Designing a minibinder for a Fulvivirga protein

A phenylalanine sits among leucines on a helical stretch of the target, a nuclear transport factor 2 family protein from Fulvivirga. That greasy stretch and a polar loop make up the site for a helical minibinder of 65 residues. All structures and binding effects here are predictions, and nothing has been measured.

Target sequence: MDTLSDIAVADKFYESFARRDIDGMLSCYHDDVTFEDPAFGKLTGSKAHNMWRMLLQQGDAGLKITHTTPIVKNDKVVTNWEAHYKFSKTGRQVHNIITANMIIKDGKIIDHKDAFDIWRWSRMALGTTGLLLGFTPLVKNKIRSQALKALKKFESQQ

Starting binder: MKKMTYEEVVEAYREAGERGDERRMRALAAYLLDMVMFGENATPELYNRAVREFLKIYLEAKARQ

This is the structural model for those sequences.
């Protein structure tokens, strides 16, 4: 493991993200990368690549990304990052706060796990829908299924 | 789509609320979410209006007990 080289890969990923440079972002990914977050669950390979393509192509053009300097902790590169955007489905403003844990080998991200509070996200993105659905796993399950449906539709149109 | 209009969903939701049928209310709220986010005429304005309207009905139903 080359700590400085691995930090540079993670930094490039988020610098590229902030510029909306999809090619720069995906150049950091291994072809067989595993990505996971609370909304999409686990995605591998081309699905992980396509999720980022979808987010930049179909997401809010006003998306603002900031990140902290990546650090190495327990053989992982840890980056805290934030996103500010308008959620297109509801028009509501979102400020998401994410901790990313990456495993990097031979200069490529092979495992990328984002952690954020899905309930905090849903209150901002969806408003009071959780109250109407009884604050149950139904809200999380609906978010997951609709995220995956959007990804499948995006892939069918490429 | 289960072939309900927005107005039909609102009326069904109100009727379920009048009966205290919480399970049906949740099912209709889930149906509403699909309709106003992913239906043919979905817009942010429709979504936010629908959620406000259903919240009002929900709160009126809770006040009756």
């Amino acid at each position: 493991m080359d700590t400085l080289s691995d930090i540079a890969v993670a930094d490039k990923f988020y610098e590229s993200f902030a510029r909306r440079d999809i090619d720069g972002m995906l150049s950091c990914y291994h072809d067989d990368v595993t990505f996971e977050d609370p909304a999409f669950g686990k995605l591998t390979g081309s699905k992980a690549h396509n999720m980022w393509r979808m987010l930049l192509q179909q997401g809010d053009a006003g998306l603002k990304i900031t990140h902290t300097t990546p650090i190495v902790k327990n053989d992982k590169v840890v980056t805290n990052w934030e996103a500010h955007y308008k959620f297109s489905k509801t028009g509501r403003q979102v400020h998401n706060i994410i901790t990313a844990n990456m495993i990097i080998k031979d200069g490529k991200i092979i495992d990328h796990k984002d952690a954020f509070d899905i309930w905090r996200w849903s209150r901002m993105a969806l408003g009071t829908t959780g109250l109407l659905l009884g604050f149950t796993p139904l809200v999380k399950n609906k978010i997951r299924s609709q995220a995956l449906k959007a990804l499948k539709k995006f892939e069918s149109q490429q | 789509m289960k072939k309900m209009t927005y107005e039909e969903v609102v009326e069904a939701y109100r009727e379920a609320g009048e009966r205290g049928d919480e399970r049906r209310m949740r099912a209709l709220a889930a149906y509403l979410l699909d309709m106003v986010m992913f239906g043919e005429n979905a817009t942010p304005e429709l979504y936010n209006r629908a959620v406000r309207e259903f919240l009002k009905i929900y709160l009126e139903a809770k006040a009756r007990q």

Each round mutates the parent, the best design so far, and is judged against it. Residues numbered up to 65 below are the binder's, and higher numbers are the target's.

Q: Round 1 puts aspartate in place of Thr43, a loop residue grazing the target's Lys89, and leucine in place of Phe54, which rests on Leu132 from the binder's third helix. What happens?

A: Predicted binding is about unchanged, and the parent stays. The binder shifts, Asp43 finds no lasting partner, and Leu54 only brushes Leu133. The two effects cannot be separated.

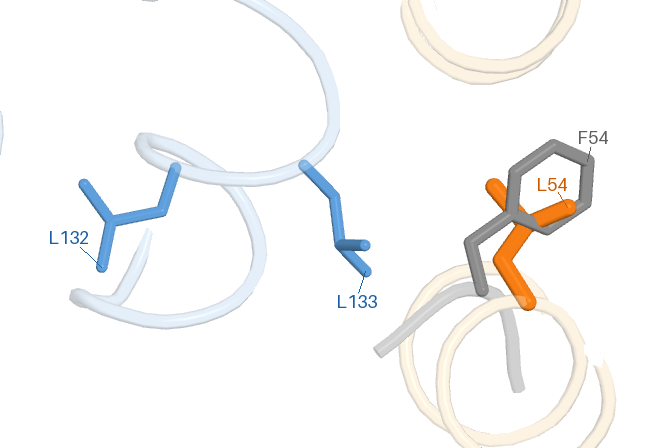
Leucine in place of Phe54 near Leu132 and Leu133, with the old side chain gray, the new one orange and target residues blue. Throughout, dashed lines are the polar contacts of just the one model drawn; the text goes by what most predictions agree on, which may be fewer bonds.

Q: Ala30, on the second helix, lightly touches the target's Leu133, Leu138 and Lys142. How does valine fare in its place?

A: The mutation is computed to be favorable and is carried forward. Val30 nestles against Leu138, and the binder resettles, moving Leu33 from Thr129 onto Phe135, Leu138 and Val139. The extra nonpolar bulk probably suits this greasy patch.

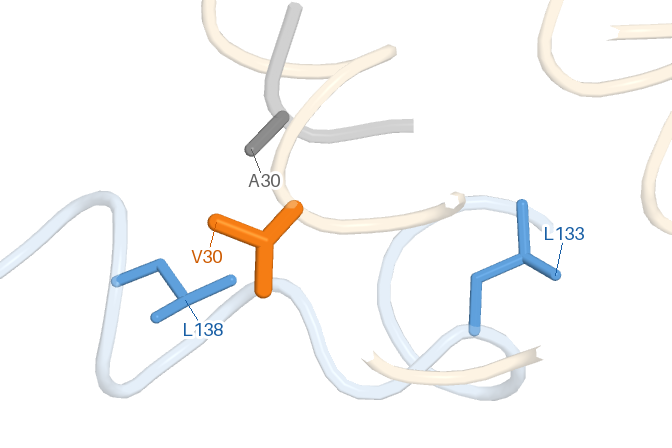
Valine in place of Ala30, with the target's Leu133 and Leu138.

Q: Phe38, on the second helix, lies against Lys89, Lys142 and Gln146, while Pro44, on the third, covers loop residues Lys89, Thr90 and Gly91. What about aspartate in place of Phe38 with glutamine in place of Pro44?

A: Together they are predicted to weaken binding greatly. Asp38 hydrogen-bonds to Gln146 and Gln44 to the Ser88 backbone, but the binder moves and Leu33 leaves its patch. The new bonds apparently cannot repay the lost packing, though neither mutation can be singled out.

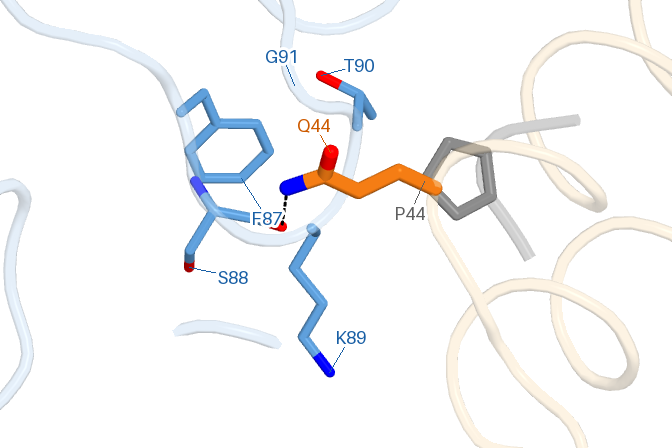
Glutamine in place of Pro44, beside target residues Phe87 through Gly91.

Q: Asn48, on the third helix, hydrogen-bonds to the target's Arg92 and the backbone of Thr90. What does leucine do in its place?

A: This is computed to be highly unfavorable, and no reliable binding arrangement emerges. Leucine is similar in size, but its side chain forms no hydrogen bonds, so it likely leaves those polar groups unsatisfied.

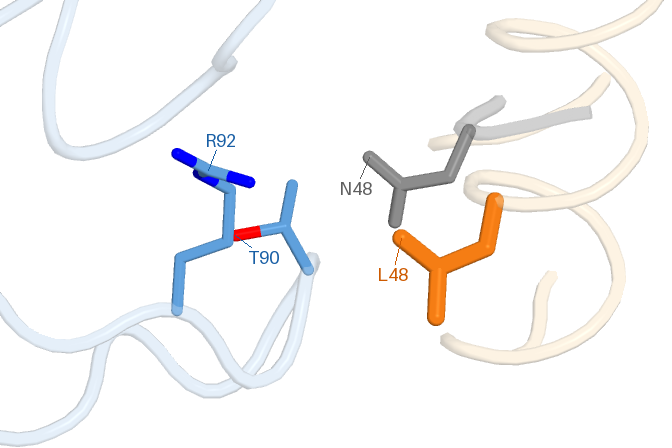
Leucine in place of Asn48, with the target's Thr90 and Arg92.

Q: Round 5 tries phenylalanine in place of Arg26, now without a stable target contact, and threonine in place of Val51, which meets Thr129, Leu133 and Phe135. What is the result?

A: The pair is predicted to strengthen binding, and both join the parent. Thr51 keeps a valine-like shape against Leu133 and Phe135 while hydrogen-bonding to Thr129. Phe26 skims Leu138, and Leu55 reaches Leu133. Either mutation, or both, could be responsible.

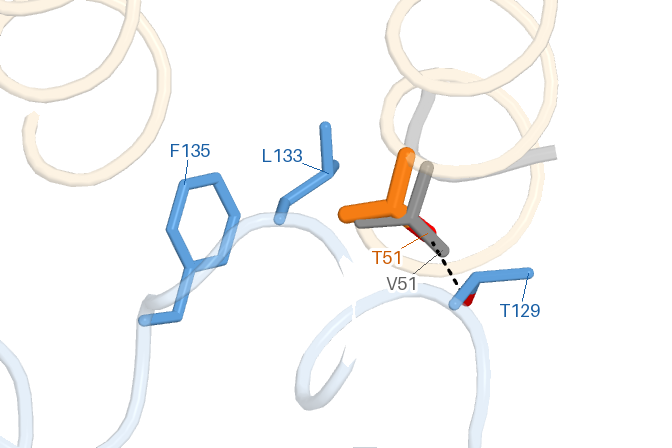
Threonine in place of Val51, with the target's Thr129, Leu133 and Phe135.

Q: Phe38 still lies along Lys89, Lys142 and Gln146. How does asparagine do in its place?

A: The change is computed to be unfavorable. Asn38 makes only glancing contact with Gln146 and Lys149, and the binder slides, taking Leu33 off Phe135 and Leu138. A small amide probably cannot cover the lysines' hydrocarbon stems as a ring does.

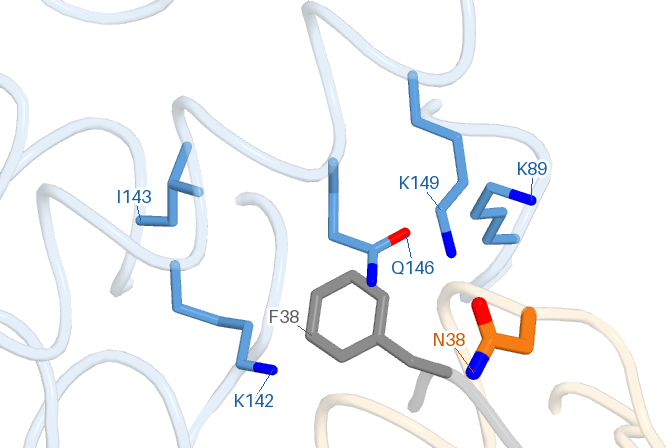
Asparagine in place of Phe38, among the target's Lys89, Lys142, Ile143, Gln146 and Lys149.

Q: Phe54 now leans on the target's Leu133. What happens with leucine in its place, this time alone?

A: On this parent, it is predicted to weaken binding. Leu54 still meets Leu133, but Thr51 loses its hydrogen bond to Thr129. Given the neutral pair in round 1, the ring's value may depend on its surroundings.

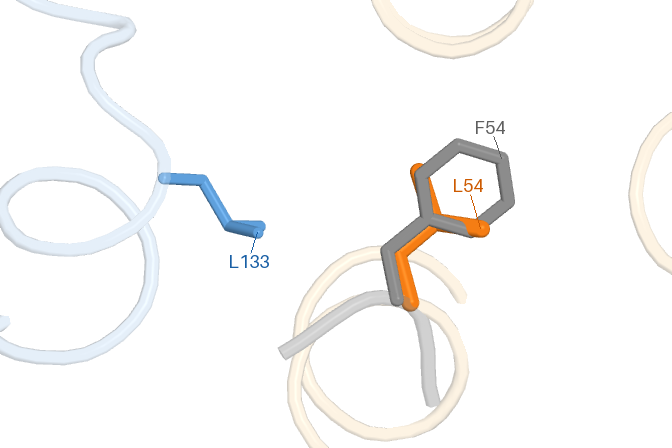
Leucine in place of Phe54, with the target's Leu133.

Q: Leu55, on the third helix, touches Thr129, Leu132 and Leu133. What about tyrosine in its place?

A: The computed effect is roughly neutral, so leucine remains. Tyr55 keeps the same partners, suggesting room for a ring but little reward for one.

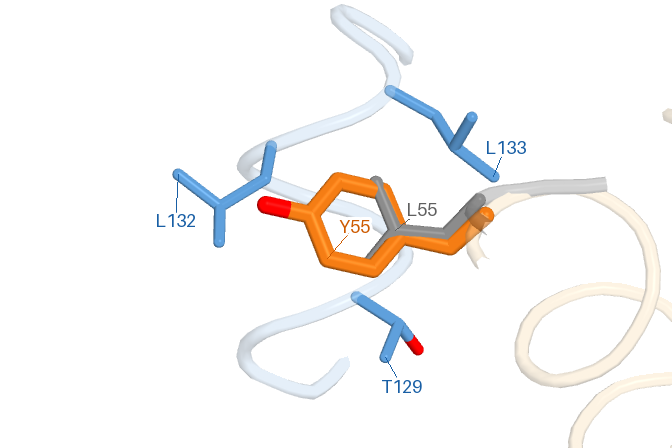
Tyrosine in place of Leu55, with the target's Thr129, Leu132 and Leu133.

Q: Pro44 sits against the target's Thr90 and Gly91. What follows from leucine in its place?

A: Binding is predicted to weaken sharply, and the complex can no longer be modelled with confidence. Compact, rigid proline may both start the third helix and fit the loop in a way that longer side chains, including the earlier glutamine, do not.

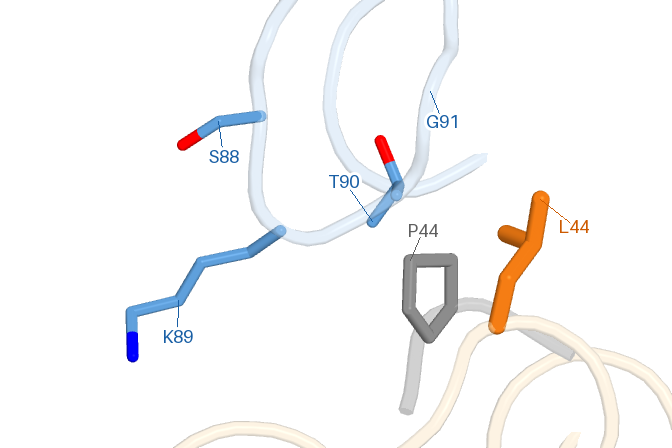
Leucine in place of Pro44, beside target residues Ser88 through Gly91.

Q: Met37, on the second helix, spans the target's Lys89 and Val139. How does leucine fare in its place?

A: The swap is computed to be unfavorable. Leu37 meets Leu126 and makes a backbone hydrogen bond with Lys89, but Val30 loses Leu138, and Leu33 loses both Phe135 and Leu138. A branched side chain may seat the helix less well than flexible methionine.

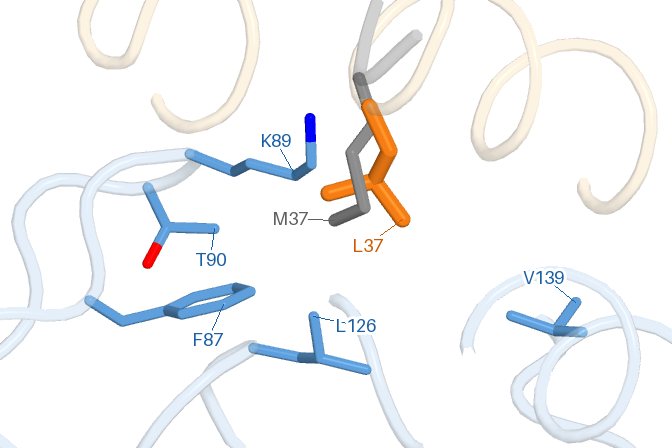
Leucine in place of Met37, with the target's Phe87, Lys89, Thr90, Leu126 and Val139.

Q: Tyr13, on the first helix, just grazes the target's Leu133. What does leucine do in its place?

A: It is predicted to weaken binding greatly. Leu13 has no persistent target contact, and Thr51 loses Phe135 and its hydrogen bond to Thr129. Tyrosine's own faint contact does not explain so large an effect; it may brace the binder's helices.

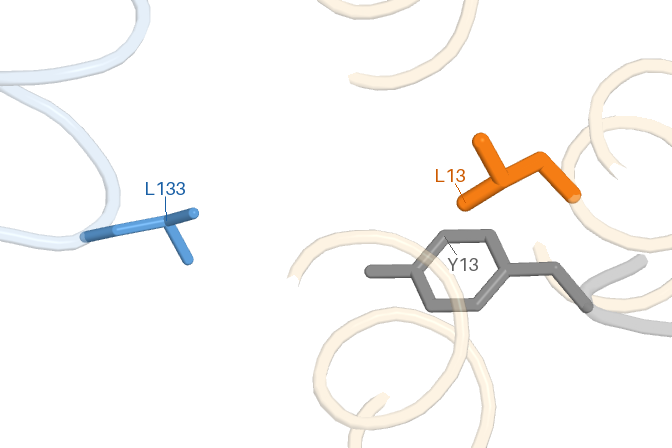
Leucine in place of Tyr13, with the target's Leu133.

Q: Round 12 puts tyrosine in place of Phe38, the ring against Lys89, Lys142 and Gln146. What is the effect?

A: Predicted binding holds about level, and the parent is retained. Tyr38 preserves those contacts, which suggests that the ring matters and the hydroxyl adds little.

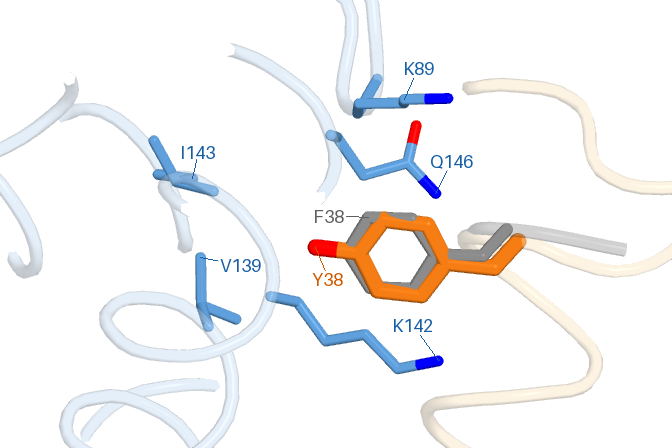
Tyrosine in place of Phe38, with the target's Lys89, Val139, Lys142, Ile143 and Gln146.

Q: Ala29, on the second helix, has only a faint contact with Phe135. What about glutamine in its place?

A: Glutamine is predicted to strengthen binding and enters the parent. It lies against Leu133 and hydrogen-bonds to that residue's backbone, although Leu55 lets go of Leu133. Its length and amide tip probably let it combine packing with a polar link.

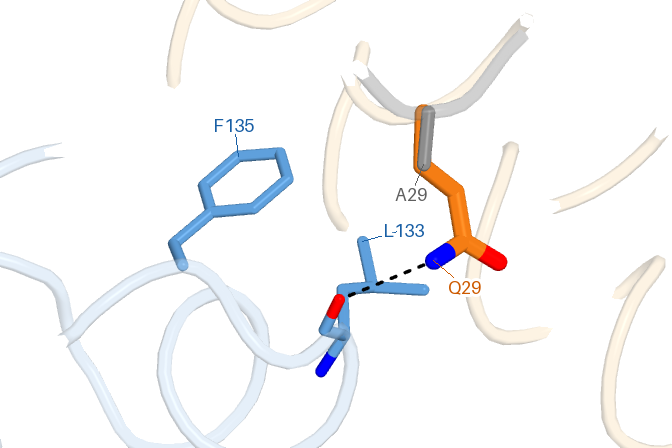
Glutamine in place of Ala29, with the target's Leu133 and Phe135.

Q: Tyr47, on the third helix, contacts Thr90, Leu126 and Phe135 and hydrogen-bonds to the Leu126 backbone. Asn48 bonds to Thr90 and Arg92. How does tryptophan in place of Tyr47 fare with serine in place of Asn48?

A: The combination is computed to be unfavorable. Trp47 keeps the packing without the hydrogen bond, and Ser48 seems too short to hold the target. The missing bonds are a likely cause, with each mutation's share unknown.

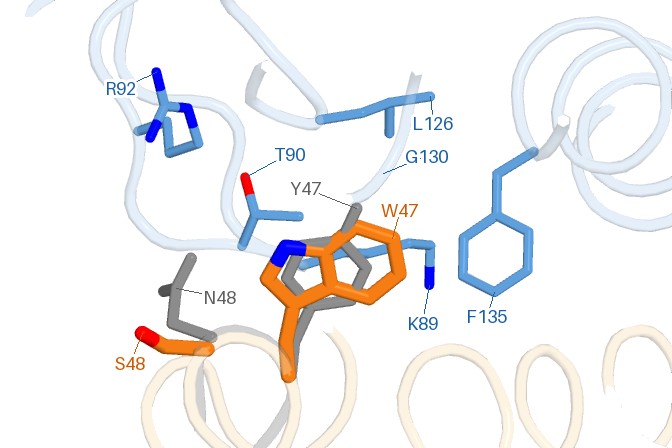
Tryptophan in place of Tyr47 and serine in place of Asn48, near the target's Thr90, Arg92, Leu126 and Phe135.

Q: Leu33, on the second helix, sits on Phe135, Leu138 and Val139, and Asn48 bridges Thr90 and Arg92. What happens with methionine in place of Leu33 and glutamine in place of Asn48?

A: These are predicted to weaken binding. Met33 retains leucine's partners, while Gln48 bonds to the Thr90 backbone but misses Arg92. The longer amide may be out of register, though methionine could also contribute.

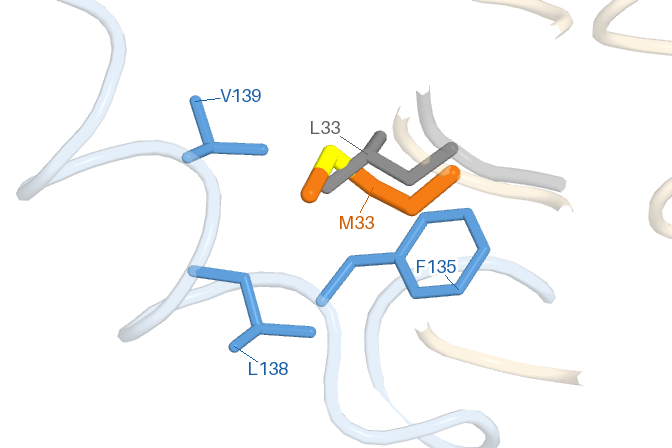
Methionine in place of Leu33, with the target's Phe135, Leu138 and Val139.

Q: Gln29 touches the target's Leu133 and bonds to its backbone. What does aspartate do in its place?

A: The computed effect is strongly unfavorable. Asp29 still touches Leu133 but loses the hydrogen bond, and Leu33 slips off Phe135 and Leu138. Aspartate is shorter and normally cannot donate to a backbone carbonyl, and its charge is probably costly beside a greasy surface.

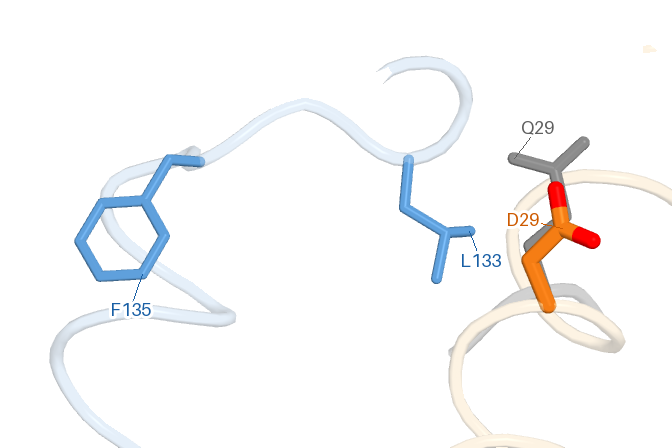
Aspartate in place of Gln29, with the target's Leu133 and Phe135.

Q: What about lysine in place of Leu33, which still rests on Phe135, Leu138 and Val139?

A: Lysine is predicted to weaken binding, so leucine stays. Lys33 reaches the same partners, presumably through its hydrocarbon stem, but likely pays for bringing a charge into nonpolar surroundings.

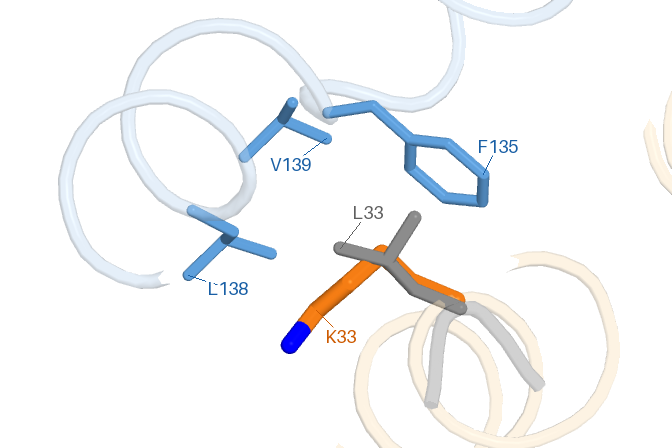
Lysine in place of Leu33, with the target's Phe135, Leu138 and Val139.

The best design is the parent from round 13, with phenylalanine in place of Arg26, glutamine in place of Ala29, valine in place of Ala30 and threonine in place of Val51. It is predicted to bind far more strongly than the start, through a confidently modelled interface.

Final binder: MKKMTYEEVVEAYREAGERGDERRMFALQVYLLDMVMFGENATPELYNRATREFLKIYLEAKARQ

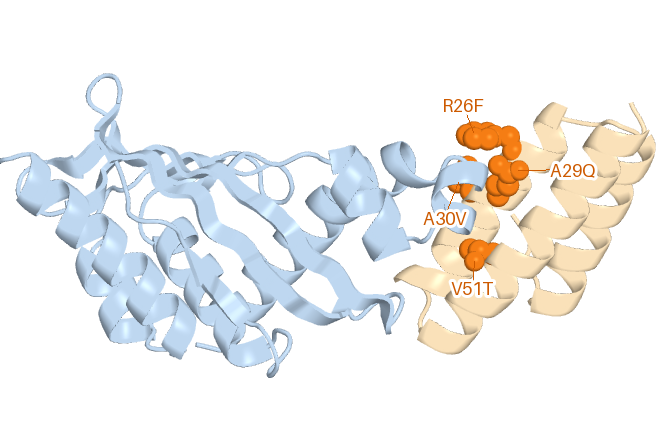
The final complex, with the target pale blue, the binder pale orange and side chains that differ from the start as orange spheres.

On the target's greasy helical stretch, the predictions favor nonpolar binder residues: Val30 and Leu33 against the Phe135, Leu138 and Val139 patch, flexible Met37 reaching Val139, and Phe54 on Leu133. Position 55 accepts leucine or tyrosine. Position 38 prefers an aromatic ring along Lys89 and Lys142, beside the untested salt bridge from Asp34 to Lys142.

They also favor well-placed hydrogen bonds: Gln29 to the Leu133 backbone and Asn48 to the Thr90 backbone and Arg92. Tyr47 bonding to the Leu126 backbone and Thr51 to Thr129 fit this pattern, though neither was changed alone. Keeping Pro44 against the loop and Tyr13 behind the interface is favored too. The changes to avoid, by these predictions, are aspartate at 29, lysine at 33, small polar residues at 38, and leucine at 13, 37, 44, 48 or, in this design, 54.